The target was a putative signal transducing protein from Alphaproteobacteria.

Target sequence: MEELLRTNDVVALGYMSGLLDQAGILNMVADNQVSAIEGSIGAFPRRLMVAGDALAAARALLADAGMGEYLPELPD

Starting binder sequence: DKEEIKLIRKKFREYFIENYDESVETMKRLASKNKGNKIGKLYLKALENAKSKDEIIEFLVEVIAGKYIKSFLKQLQ

All structures and binding effects described here were computed rather than measured and, however plausible, remain predictions.

## Mutant 1

Shortening two binder side chains with Ile39Val and Ile64Val was predicted to be harmless but no improvement, so the starting design remained the parent sequence. On helix 2, Val39 preserved the contacts with target Tyr15, Gly18, Leu19 and Gln22. On helix 3, Val64 kept target Val10 but lost Val11 and Gly14, while binder Leu60 picked up Val11.

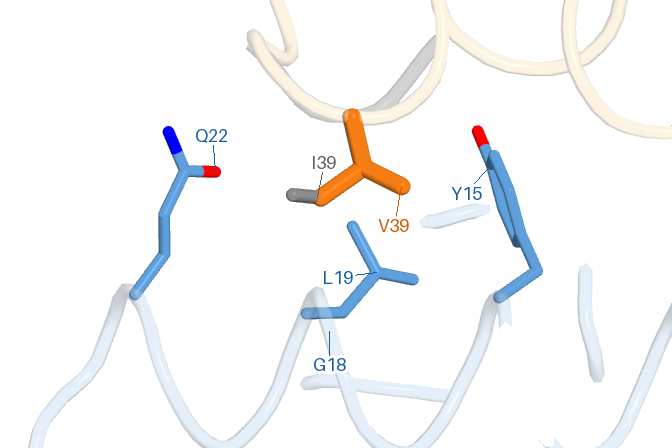
Ile39Val is shown with the old side chain in gray, the new one in orange, and target Tyr15, Gly18, Leu19 and Gln22 in blue. Dashes in these pictures mark polar contacts in a single prediction; the text goes by what most predictions agree on, which may be fewer bonds.

## Mutant 2

Tyr43Trp with Tyr68Phe was predicted to strengthen binding, and both entered the parent sequence. On helix 2, Trp43 gave up a hydrogen bond to the backbone of target Tyr15 but covered Val11 and Gly14 as well as Tyr15. On helix 3, Phe68 lost target Leu13, kept Val29, Asn32 and Arg46, and hydrogen-bonded to Asn32 through its backbone. Broader nonpolar coverage may explain the pair's benefit.

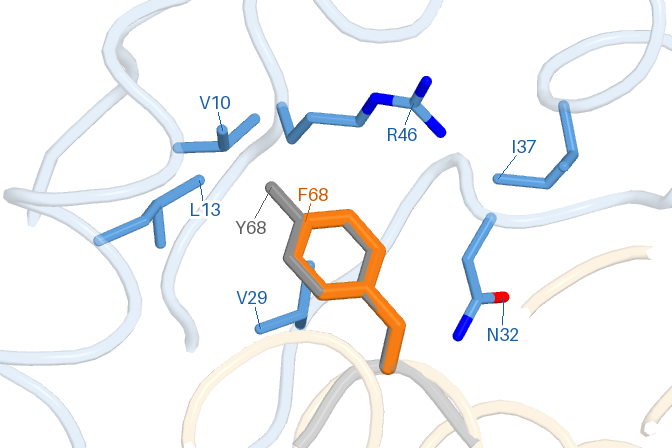
Tyr68Phe is shown near target Leu13, Val29, Asn32 and Arg46.

## Mutant 3

Thr26Asp and Ile64Lys together were predicted to be very harmful and were discarded. Asp26, on helix 1, still touched target Val11 but brought a negative charge close to target Asp9. Lys64 hydrogen-bonded to the backbone of target Val10 and lost Val11. Both charge repulsion and the burial of a lysine against nonpolar residues were plausible costs.

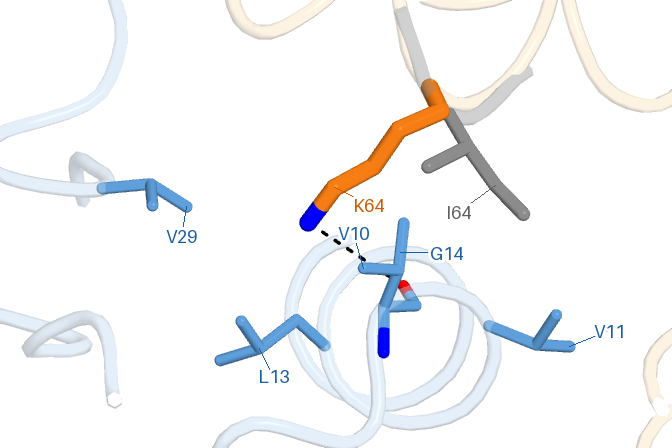
Ile64Lys is shown near target Val10, Val11, Leu13 and Gly14.

## Mutant 4

The binder mutations Tyr15Ile and Gly40Val were predicted to diminish binding, and neither was kept. On helix 1, the tyrosine had spanned target Val10 and Ile41, whereas isoleucine reached only Ile41. Val40, on helix 2, pressed against target Tyr15, which glycine had only grazed, but this apparently did not offset the losses.

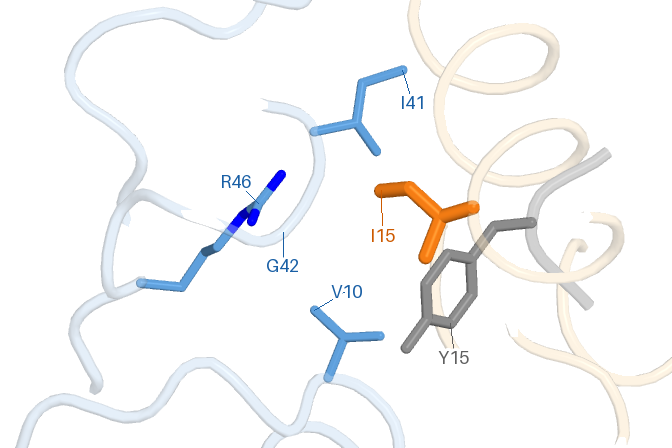
Binder Tyr15Ile is shown with target Val10, Ile41, Gly42 and Arg46.

## Mutant 5

Combining Leu7Arg, Lys11Ala, Ile64Val and Lys70Arg was predicted to boost binding, and all four were carried forward. On helix 1, Leu7 had simply rested against target Glu38; Arg7 formed a salt bridge with it and also reached Val34. Ala11 still touched Glu38 but gave up lysine's hydrogen bond to that residue's backbone and its contacts with target Ile37 and Ile41. Val64 lost target Val11, and Arg70 only brushed Asp21. The new charge pair probably contributed, although it was not tested alone.

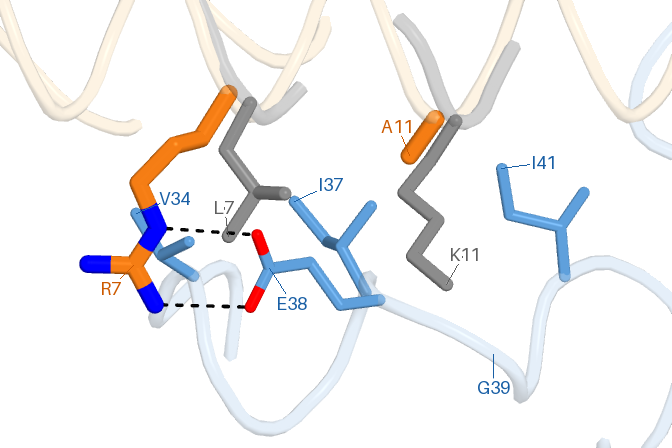
Lys11Ala and Leu7Arg are shown with target Val34, Ile37, Glu38 and Ile41.

## Mutant 6

Phe12Trp, Arg29Ile, Ile39Leu and Lys67Gln were predicted to weaken binding greatly and were rejected. On helix 1, Ile29 lost arginine's salt bridges to target Asp9 and Glu69 and its hydrogen bond to Tyr70. On helix 3, Gln67 replaced a salt bridge to target Asp21 with a hydrogen bond and released Asn27. Trp12 lost target Ile37, and Leu39 lost Gln22. Removing two positive charges that faced acidic residues was one likely cause.

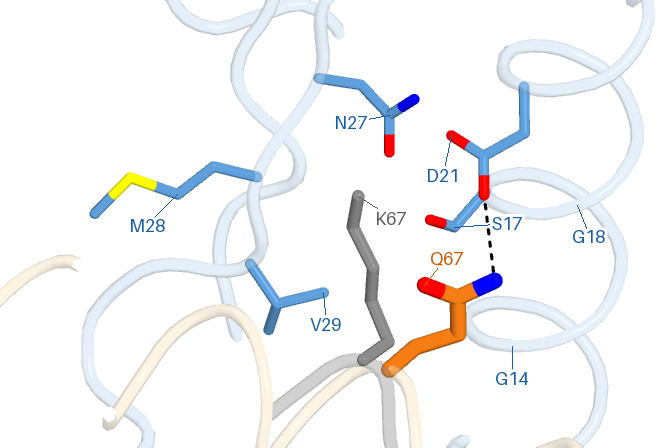
Lys67Gln is shown near target Ser17, Asp21 and Asn27.

## Mutant 7

Arg7Ile with Phe72Ile was predicted to be harmful, leaving the parent sequence unchanged. Ile7 still lay against target Val34 and Glu38 but could not form the salt bridge, while Ile72, on helix 3, retained target Asn32. With these contacts preserved, the result suggested a role for the charge at position 7, the ring at 72, or both.

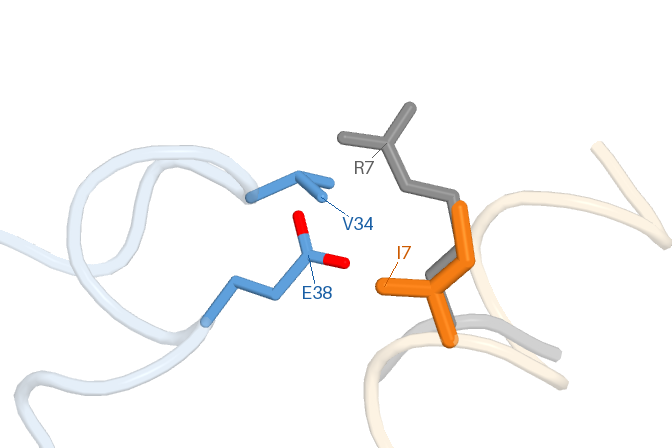
Arg7Ile is shown beside target Val34 and Glu38.

## Mutant 8

Phe12Arg and Lys67Leu were predicted to diminish binding sharply and were dropped. Phe12 had sat among target Val10, Ile37 and Ile41, of which arginine retained only Ile41. Leu67 left target Ser17, Asp21 and Asn27 for Leu13 and Val29. Each mutation appeared mismatched, one placing a charge at a hydrophobic patch and the other removing a charge from a polar site.

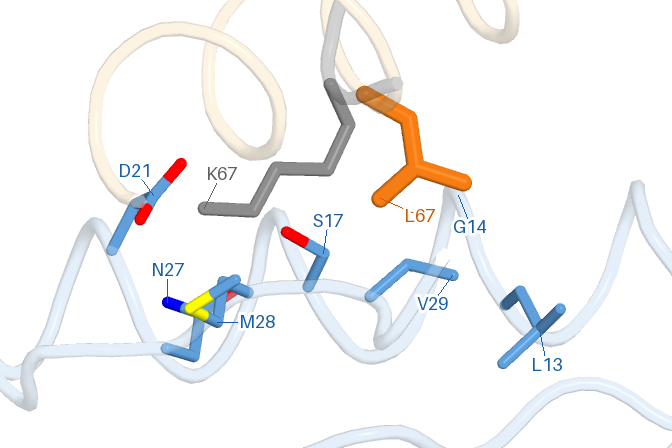
Lys67Leu is shown with target Leu13, Ser17, Asp21, Asn27 and Val29.

## Mutant 9

The adjacent mutations Ile39Val and Gly40Ser were predicted to be helpful and joined the parent sequence. Val39 kept target Tyr15, Gly18 and Leu19 but lost Gln22. Whereas Gly40 had hydrogen-bonded to target Tyr15 through its backbone, Ser40 did so through its side chain. A small hydroxyl may suit this spot, though serine was never tested alone.

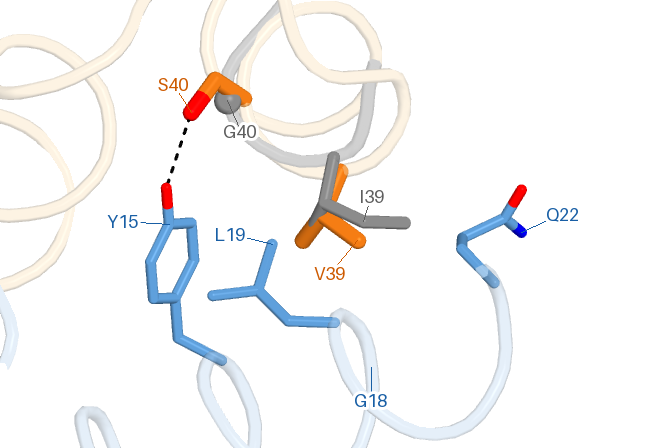
Ile39Val and Gly40Ser are shown with target Tyr15, Gly18, Leu19 and Gln22.

## Mutant 10

Leu30Arg, Val39Ala, Ser71Ala and Lys74Arg were predicted to be strongly harmful, and none was retained. Arg30, on helix 1, gained a salt bridge to target Glu69 and a hydrogen bond to Tyr70 but lost Ala12. Ala39 no longer reached target Tyr15, Gly18 or Leu19. On helix 3, Ala71 lost a hydrogen bond to the backbone of target Val29, and Arg74 stayed on Met28. New polar bonds seemingly could not compensate for poorer packing.

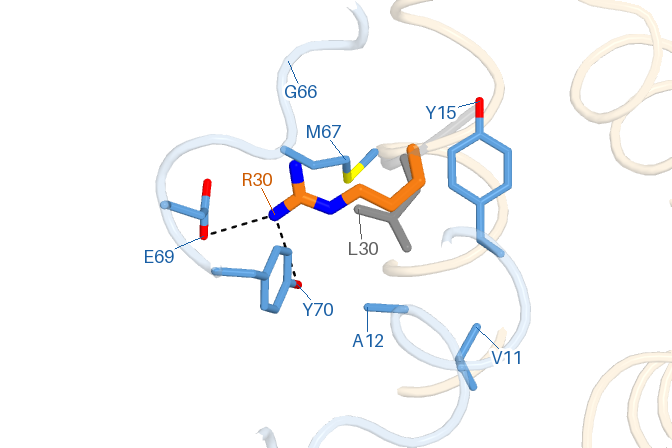
Leu30Arg is shown among target Ala12, Tyr15, Met67, Glu69 and Tyr70.

## Mutant 11

With Tyr15Leu, Phe16Trp, Trp43Phe and Phe72Ser in the binder, binding was predicted to weaken greatly, so the parent sequence stood. Leu15 lost target Val10, and Phe43 lost Val11 and Gly14. Ser72 traded packing against target Asn32 for a hydrogen bond to its backbone. Although Trp16, on helix 1, added target Val11, shrinking three aromatic residues probably removed too much nonpolar surface.

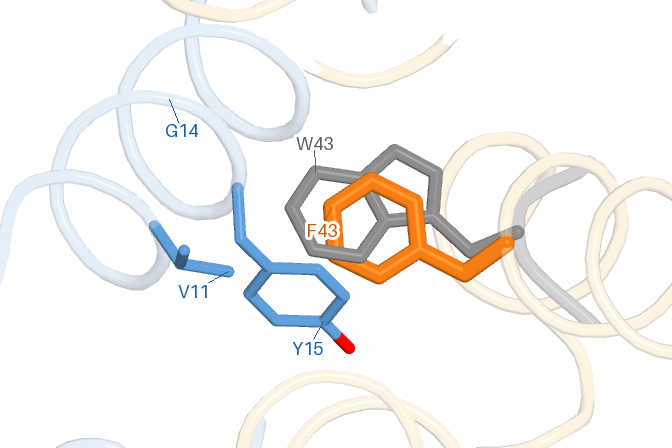
Trp43Phe is shown against target Val11, Gly14 and Tyr15.

## Mutant 12

Asp1Ser plus Asn34Ala was predicted to diminish binding and was not adopted. Position 1 had no stable target contact in either form, and loop residue 34 touched target Ala65 in both. Elsewhere, binder Arg70 lost its bonds to target Ser17, Asp21 and Asn27, while Lys67 gained bonds to Ser17 and Asn27. Contacts at the mutated sites did not explain the decline.

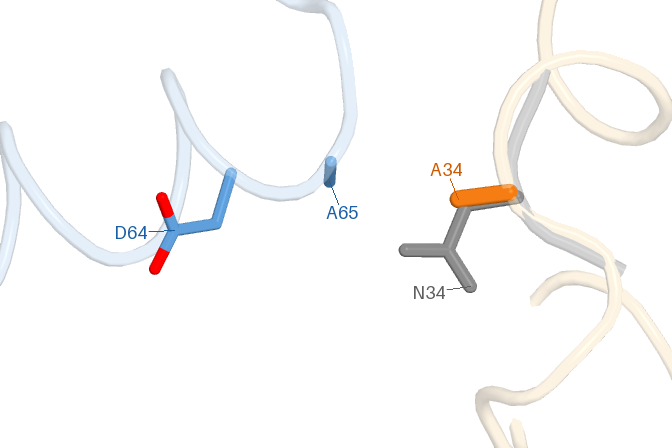
Asn34Ala is shown next to target Asp64 and Ala65.

## Mutant 13

Glu25Lys and Ser32Glu were predicted to be harmless, with no gain to warrant changing the parent sequence. Neither helix 1 position engaged the target consistently before or after mutation, which probably explained why the altered charges were tolerated.

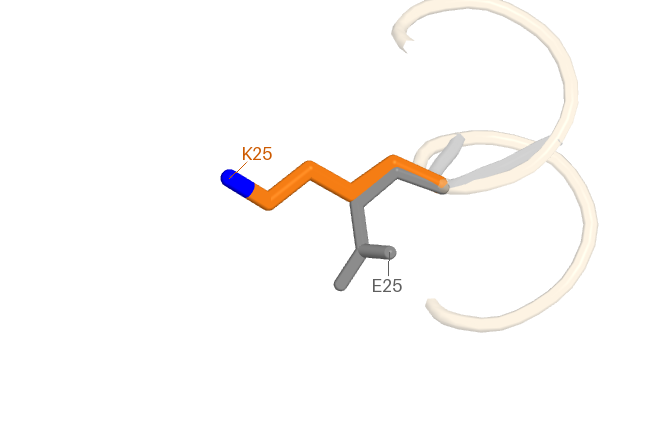
Glu25Lys is shown with no target residue close enough to be drawn.

## Mutant 14

Phe72Tyr with Lys74Leu was predicted to leave binding essentially unchanged and was not carried forward. Tyr72 only skimmed target Asn32 and Val34, and Leu74 lost the contact with target Met28. The original contacts with Asn32 and Met28 therefore seemed to contribute little.

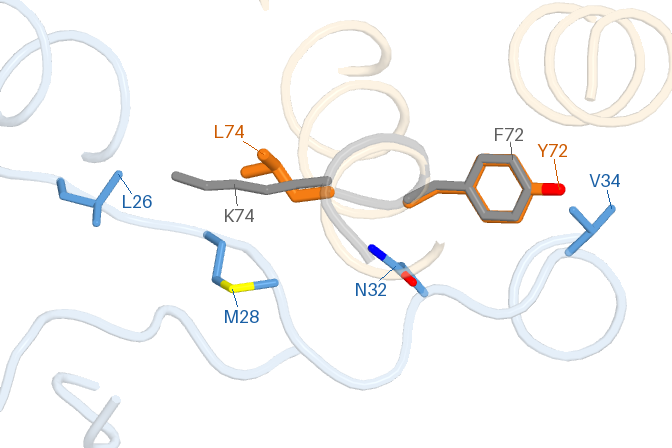
Phe72Tyr and Lys74Leu are shown with target Leu26, Met28, Asn32 and Val34.

## Mutant 15

Met27Val and Gln75His were predicted to weaken binding and were set aside. Position 27, on helix 1, remained marginally in touch with target Val11. His75, on helix 3, hydrogen-bonded to target Asn32, which glutamine had only grazed. Binder Asn37 and Leu60 lost target Leu19 and Val11, respectively, but the mutated residues' own contacts offered no clear cause.

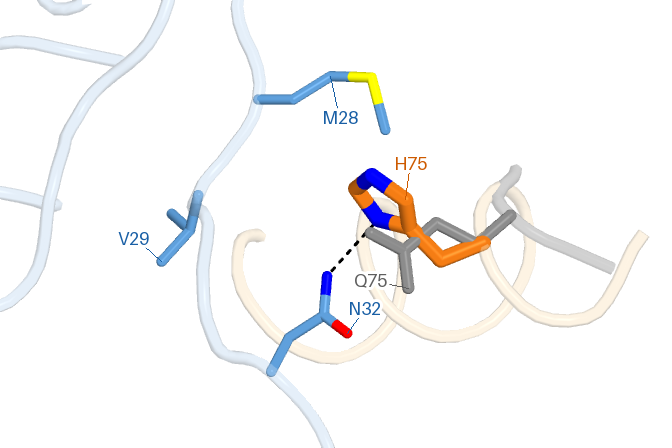
Gln75His is shown near target Met28, Val29 and Asn32.

## Mutant 16

The pair Ala11Tyr and Phe72Ser was predicted to be harmful and was rejected. Where alanine had touched only target Glu38, Tyr11 hydrogen-bonded to it and also reached Val34 and Ile37. However, binder Arg7 lost its packing against Glu38, and Ser72 scarcely reached target Asn32. Tyrosine may have competed with Arg7, or losing the ring at 72 may have been costly.

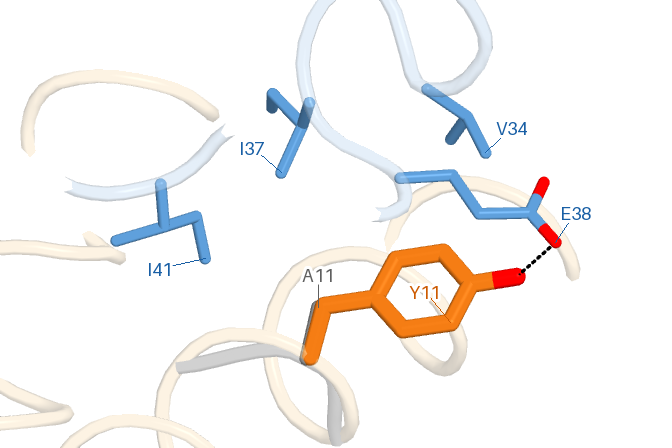
Ala11Tyr is shown with target Val34, Ile37, Glu38 and Ile41.

## Mutant 17

Ala11Gly and Leu30Pro were predicted to diminish binding severely, and neither was kept. Gly11 lost target Glu38, while Pro30 held target Tyr15 and Met67 but lost Ala12 and Tyr70. Because glycine and proline both disfavor helices, helix 1 may also have been destabilized.

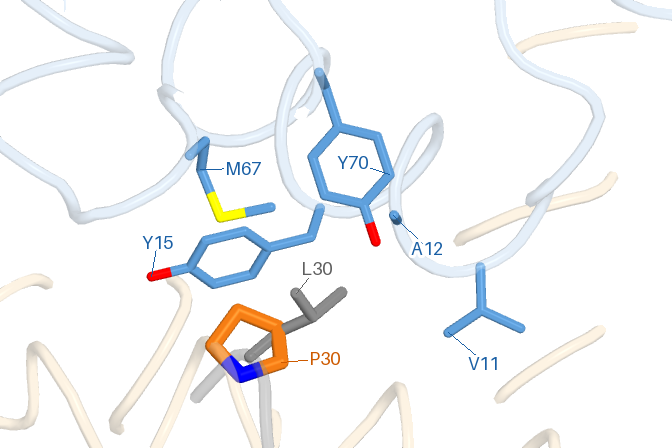
Leu30Pro is shown among target Ala12, Tyr15, Met67 and Tyr70.

## Mutant 18

Arg7Leu with Ser23Ala, both on helix 1, was predicted to be very harmful and was discarded. In the parent sequence, Arg7 had formed a salt bridge with target Glu38, and Ser23 had grazed target Val11. The mutant could not be placed reliably on the target, so its contacts were unknown. Loss of the salt bridge was at most a partial explanation, since earlier parent sequences had accommodated Leu7.

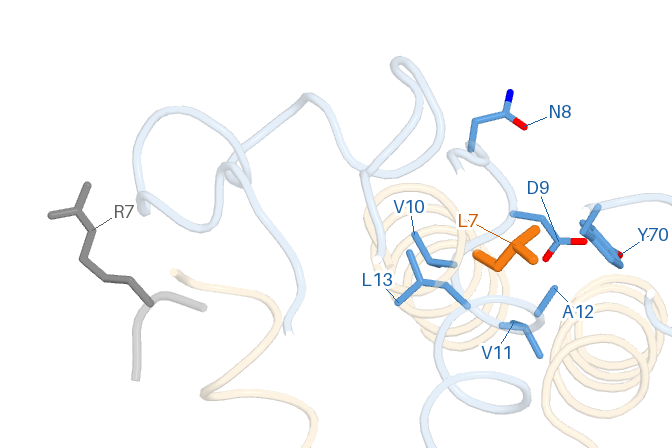
Arg7Leu is shown with the mutant laid onto the pose of the parent sequence, and the target residues drawn include Asp9, Val10, Val11 and Tyr70.

## Final design

The best design came from mutant 9 and was predicted to bind far more strongly than the starting design, with a confidently modelled interface. It carried Leu7Arg, Lys11Ala, Ile39Val, Gly40Ser, Tyr43Trp, Ile64Val, Tyr68Phe and Lys70Arg.

Final binder sequence: DKEEIKRIRKAFREYFIENYDESVETMKRLASKNKGNKVSKLWLKALENAKSKDEIIEFLVEVVAGKFIRSFLKQLQ

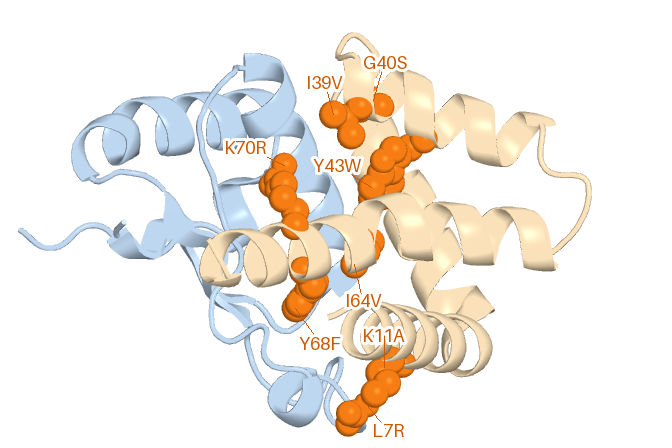
The final complex is shown with the target in pale blue, the binder in pale orange, and side chains that differ from the start as orange spheres.

## What the predictions favored

Because mutations were always tested in groups, the preferences at single positions were inferred. The predictions favored a broad hydrophobic face, with binder Phe12, Tyr15 and Phe16 together covering target Val10, Ile37 and Ile41, and Phe68 against target Val29, Ile37 and Arg46. Valine or isoleucine suited position 64, beside target Val10. Target Tyr15 was best enclosed by leucine at 30, a branched nonpolar residue at 39, a small hydrogen-bonding residue at 40 and tryptophan at 43.

Around this core, the predictions favored positive charges opposite the target's acidic residues: binder Arg7 at Glu38, Lys33 at Glu69, and Lys67 and Arg70 at Asp21. Binder Ser71 added a hydrogen bond to the backbone of target Val29. Alanine sufficed at 11, either phenylalanine or tyrosine served at 72, and positions 25, 32 and 74 tolerated the changes tried.

The predictions disfavored charges at the nonpolar binder positions 12, 30 and 64, an acidic residue at 26 beside target Asp9, and loss of the positive charges at 7 and 67. They also argued against shrinking the aromatic residues at 15, 43 and 72, and against glycine or proline within helix 1.